Designing a nanobody for the helical face of FlaF

A phenylalanine sits on a helix of the flagellar protein FlaF from Cohaesibacter, offering its aromatic ring to a binder. Here a 123-residue nanobody is fitted to that surface, with each round of substitutions made on the best design so far, the template. All structures and outcomes are computed predictions rather than measurements.

The target: MYNQSAAKAYQQAGNIGGSPREKEAAMFLKAAAFLQRAKAETSTREDWDHALSFNRNVWTFIVGELMDDNHEMPAEIRQNIVNLGIFTFNQTLRIIGEPRSTGVDALININRSIAEGLRGKT

The starting nanobody: QVQLQESGGGLVQAGGSLRLSCTASGRTLVILKAGWFRQAPGKEREFVATVGLLGDSTDYADSVKGRFTISRDNAKNTVYLQMNSLKPEDTAVYYCAADIPNFDSGGVEYDYWGQGTQVTVSS

Numbering is sequential along each chain, with no antibody scheme applied.

Round 1. With L32M, binding is predicted to weaken. The nanobody's Leu32, in CDR1, nestles against the target's Leu84, Ile110 and Ser113, while the methionine variant finds no reliable placement. Methionine is also hydrophobic, but its longer, more flexible chain may fill this spot less well.

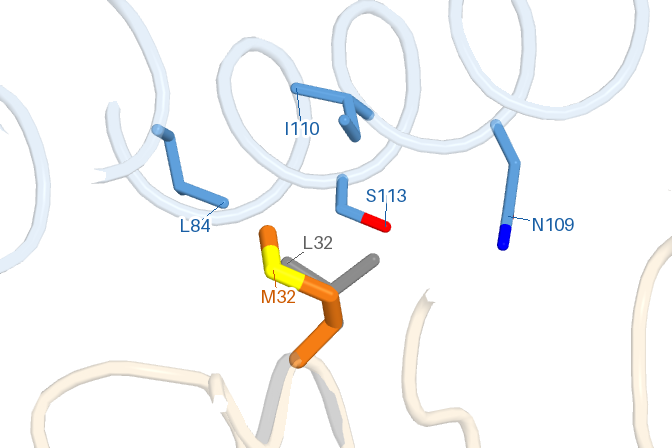
L32M laid onto the template's pose, with the old side chain gray, the new one orange, and target Leu84, Asn109, Ile110 and Ser113 blue. Only one of the repeated predictions is pictured each time, with dashes for its possible hydrogen bonds; the description keeps to bonds found in a majority of the models.

Round 2. With L53S in place, the nanobody plausibly binds worse in the model. Leu53 of CDR2 lies against the target's Leu84 and Ile114, and with serine the docking becomes uncertain. A small polar side chain probably leaves that greasy patch poorly covered.

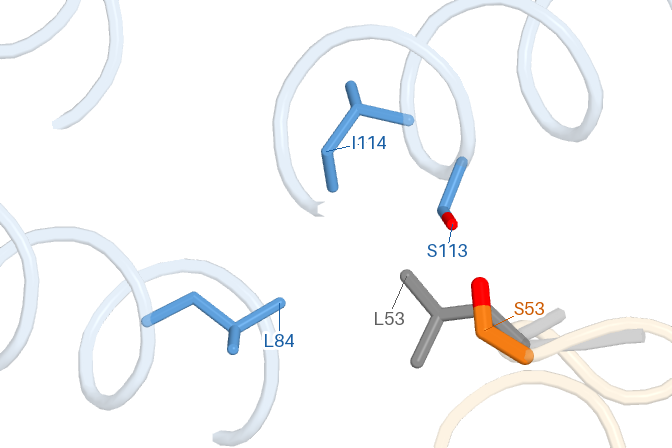
L53S overlaid on the template's pose, near target Leu84, Ser113 and Ile114.

Round 3. The L32F variant's computed affinity declines. The leucine's fit against the target's Leu84, Ile110 and Ser113 again gives way to an unsettled complex. Together with methionine, the rigid ring suggests that shape matters here as well as hydrophobicity.

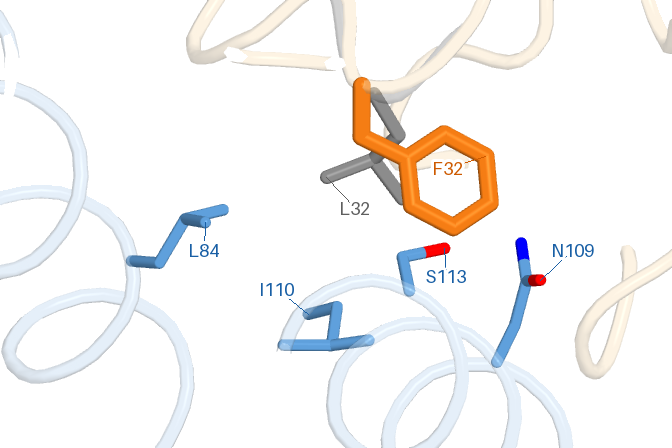
L32F superimposed on the template's pose, beside target Leu84, Asn109, Ile110 and Ser113.

Round 4. D104Q reduces predicted engagement of the target. Asp104 in CDR3 forms a salt bridge with the target's Arg100. Neutral glutamine cannot supply that charge pairing, which may be why the variant has no dependable binding position.

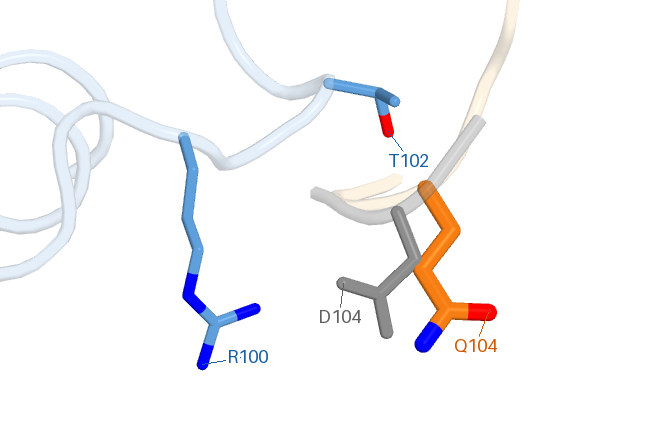
D104Q with target Arg100 and Thr102.

Round 5. In the L29E variant, modelled recognition is poorer. Leu29 of CDR1 leans on the target's Phe87, whereas the glutamate version cannot be placed with confidence. A carboxylate is costly to take out of water, and a phenyl ring likely offers little in return.

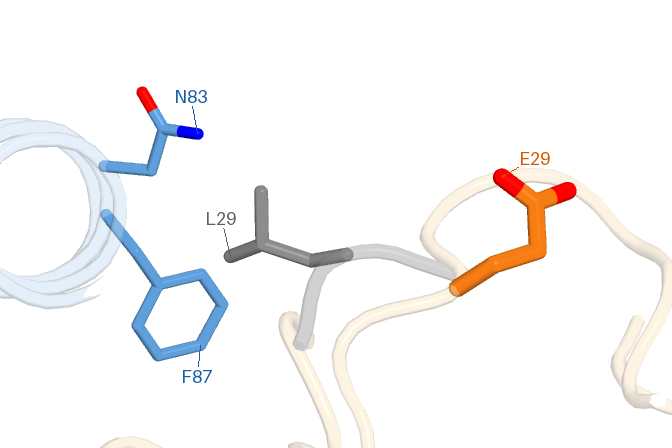
L29E laid onto the template's pose, near target Asn83 and Phe87.

Round 6. Once the nanobody acquires F103P, the complex is expected to be more stable. Phe103 in CDR3 rests on the target's Gln91 and Arg94, with a backbone hydrogen bond to Gln91. Proline keeps that bond and the Arg94 contact, and now meets Phe87. Its compact ring may both suit the aromatic surface and stiffen the loop. This becomes the template.

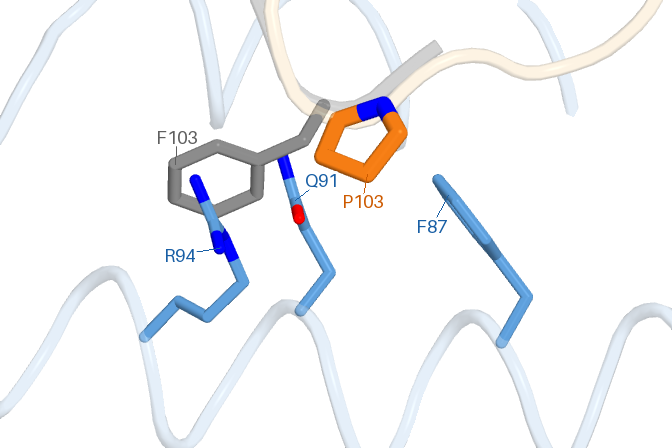
F103P beside target Phe87, Gln91 and Arg94.

Round 7. Introducing L53V leaves predicted binding about the same. Leucine in this template and valine in the variant both contact the target's Ile114, so a smaller branched hydrophobe seems sufficient. Elsewhere, the nanobody's Leu54 gains contact with Ile81 and its framework Asn74 touches and hydrogen-bonds to Glu76, while its Asp104 loses a salt bridge, here to Arg94. The template keeps leucine.

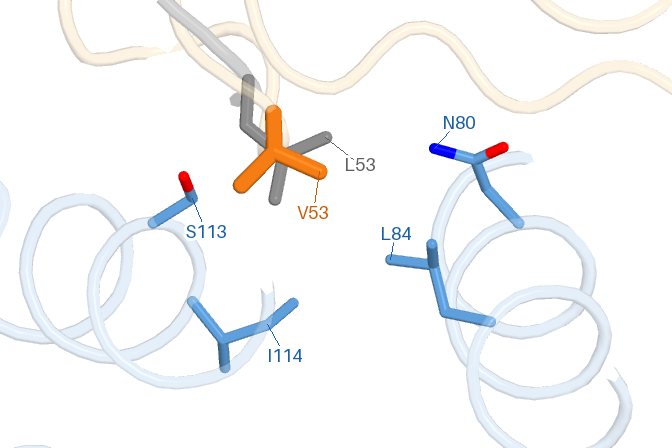
L53V among target Asn80, Leu84, Ser113 and Ile114.

Round 8. With L53E, the nanobody is predicted to bind far worse. Where leucine covered the target's Ile114, glutamate yields no trustworthy arrangement. Burying a charge against hydrocarbon is a likely cause.

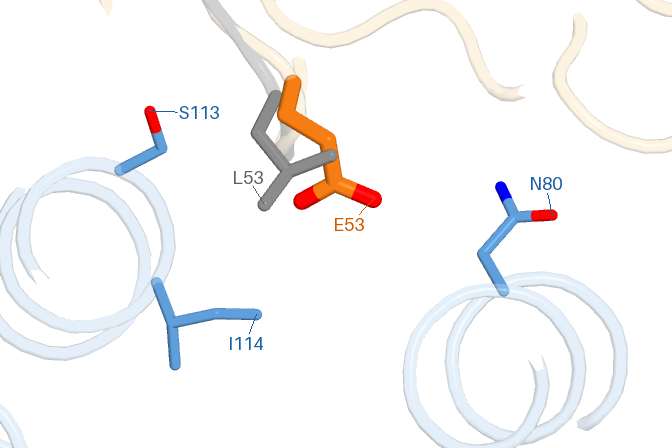
L53E overlaid on the template's pose, near target Asn80, Ser113 and Ile114.

Round 9. The V30M/P103V variant's computed affinity falls sharply. Val30 in CDR1 had sat against the target's Asn80 and Leu84, and Pro103 against Phe87 and Arg94, with its backbone bonded to Gln91. The variant has no clear docking position. Methionine may crowd its site or valine may loosen CDR3, but the effects cannot be separated.

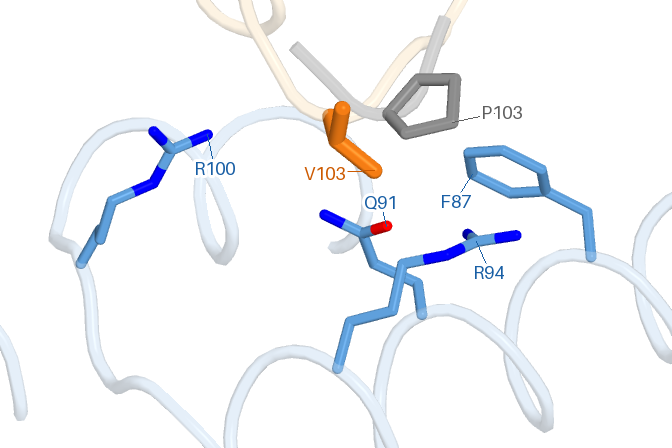
P103V with target Phe87, Gln91, Arg94 and Arg100.

Round 10. L53Q/S105M greatly reduces modelled engagement, leaving the nanobody's placement in doubt. Leu53 had covered the target's Ile114, while Ser105 in CDR3 only grazed its Thr102 and Ala106. A polar glutamine faring badly would fit the earlier results at 53, though the methionine may contribute too.

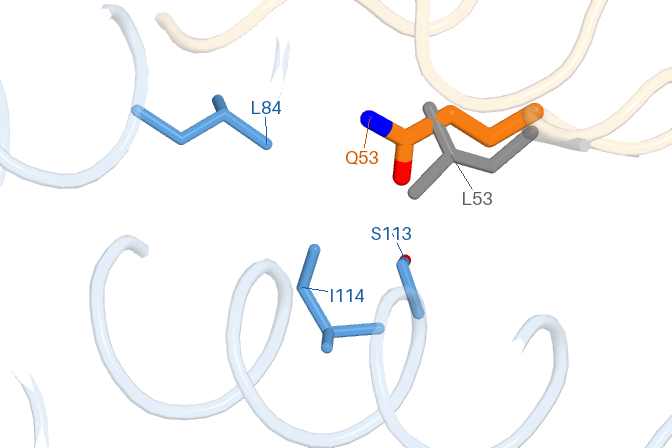
L53Q superimposed on the template's pose, near target Leu84, Ser113 and Ile114.

Round 11. In the D56G variant, predicted recognition is better. Asp56 in CDR2 only brushes the target's Gly117, Lys121 and Thr122, and glycine just skims Gly120. Next door, however, the nanobody's Ser57 gains contact with Glu116. Dropping a negative charge near that glutamate, or freeing the backbone, may let the loop settle closer. The template takes on D56G.

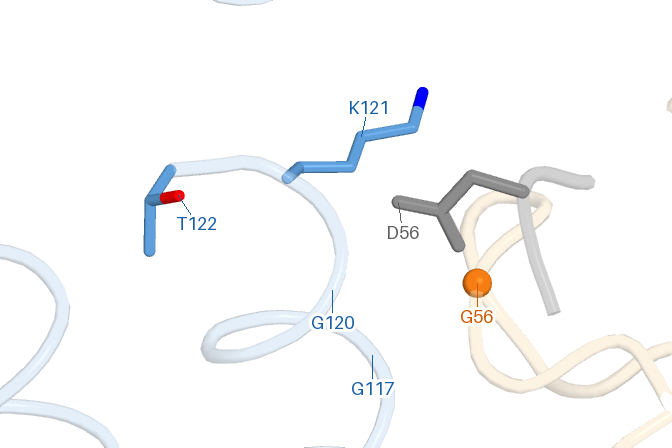
D56G near target Gly117, Gly120, Lys121 and Thr122.

Round 12. With L54F added, the complex is computed to be more stable. Leu54 in CDR2 contacts the target's Gly117, Leu118 and Lys121. Phenylalanine still covers Gly117 and Leu118, reaches Ile77 and Ile81, and makes a backbone hydrogen bond with Lys121. Glycine's lack of a side chain probably leaves room for the ring to span these hydrophobic residues. L54F is carried forward.

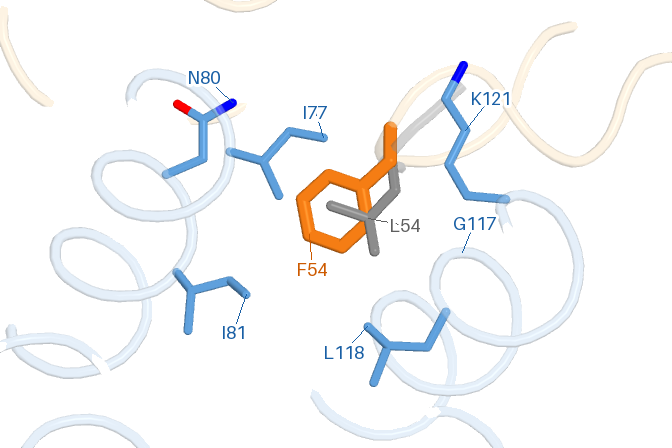
L54F among target Ile77, Asn80, Ile81, Gly117, Leu118 and Lys121.

Round 13. If T28N/S57N is introduced, binding is predicted to improve. Position 28 in CDR1 makes only glancing contact with the target's Asn83, before and after. Ser57 rests on and hydrogen-bonds to the target's Glu116, whereas Asn57 bonds to that residue's backbone. The new bond could help anchor CDR2, but neither substitution is tested alone. Both enter the template.

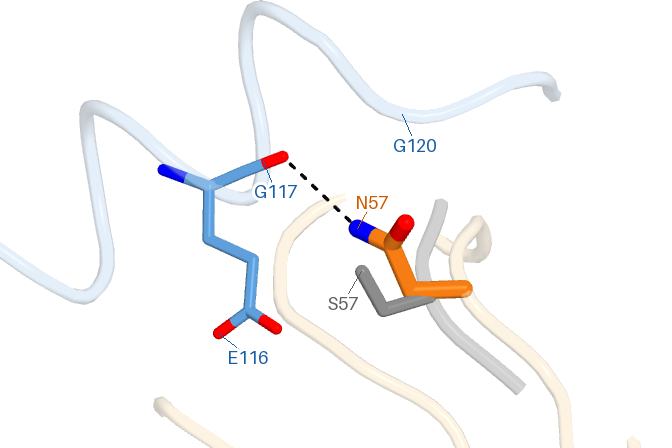
S57N beside target Glu116, Gly117 and Gly120.

Round 14. With G106L/G107H in place, modelled binding is about the same. In CDR3, Gly106 lightly touches the target's Asp105 and Ala106, while leucine makes no lasting contact. Gly107 makes none either, and histidine only grazes Asp105. These positions appear peripheral, and the template keeps its glycines.

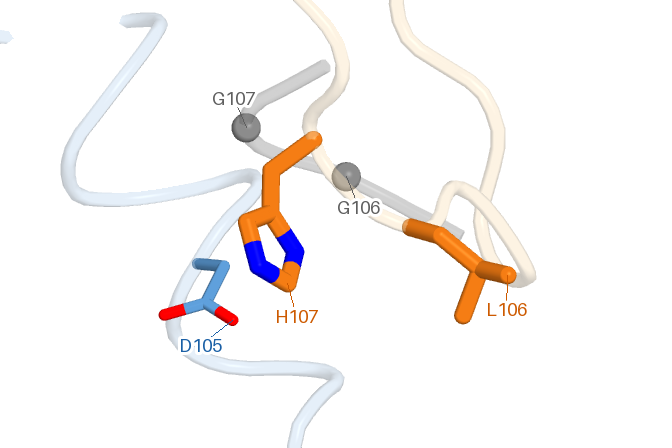
G106L/G107H near target Asp105, with the old binder laid onto the new pose.

Round 15. The N102L variant's computed affinity declines. Asn102 in CDR3 skims the target's Phe87 and Ala106, and leucine does likewise while also brushing Gln91. The nanobody's Leu32 even gains contact with Asn109, and its Asn74 with Asn80. The contacts do not explain the decline, and asparagine stays.

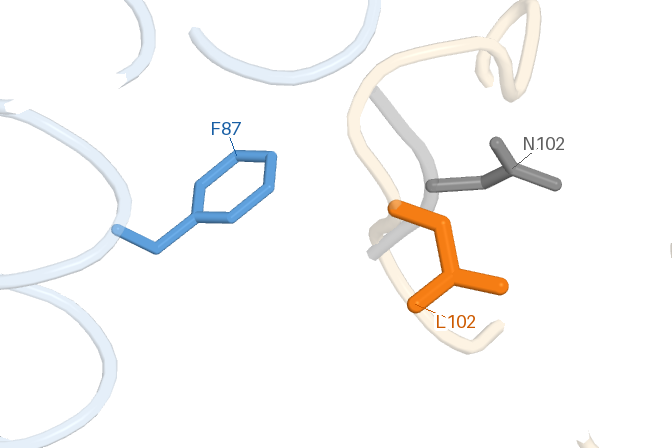
N102L beside target Phe87.

The best design is the template from round 13, carrying T28N/L54F/D56G/S57N/F103P. It is predicted to bind far better than the starting nanobody, with a confidently modelled interface.

Its sequence: QVQLQESGGGLVQAGGSLRLSCTASGRNLVILKAGWFRQAPGKEREFVATVGLFGGNTDYADSVKGRFTISRDNAKNTVYLQMNSLKPEDTAVYYCAADIPNPDSGGVEYDYWGQGTQVTVSS

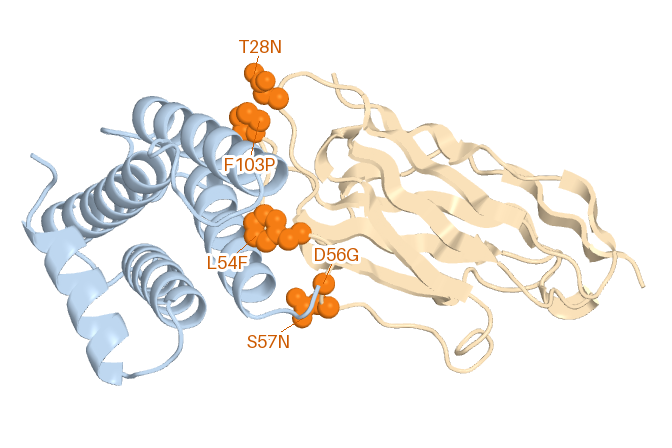
The final complex, with FlaF pale blue, the nanobody pale orange, and side chains that differ from the start as orange spheres.

What does FlaF want from a binder? The predictions favor well-fitted hydrophobic side chains across its helices. The nanobody's Val30 and Leu32 cover Leu84, with Leu32 also reaching Ile110 and Ser113. Position 53 needs a nonpolar residue, leucine or valine, over Ile114, and 54 does better with phenylalanine, spanning Ile77, Ile81, Gly117 and Leu118. The target's Phe87 is met by the binder's prolines at 101 and 103.

Hydrogen bonds surround this core, from the binder's Asp99 to Asn109, from its Asn57 to the backbone of Glu116, and from its Pro103 backbone to Gln91. Glycine is preferred to aspartate at 56. The models argue against polar or charged residues at 53, methionine or phenylalanine at 32, and leucine at 102. They also disfavor glutamate at 29 and glutamine at 104, although those positions were tested only in the starting design and are not among the final interface's main contacts.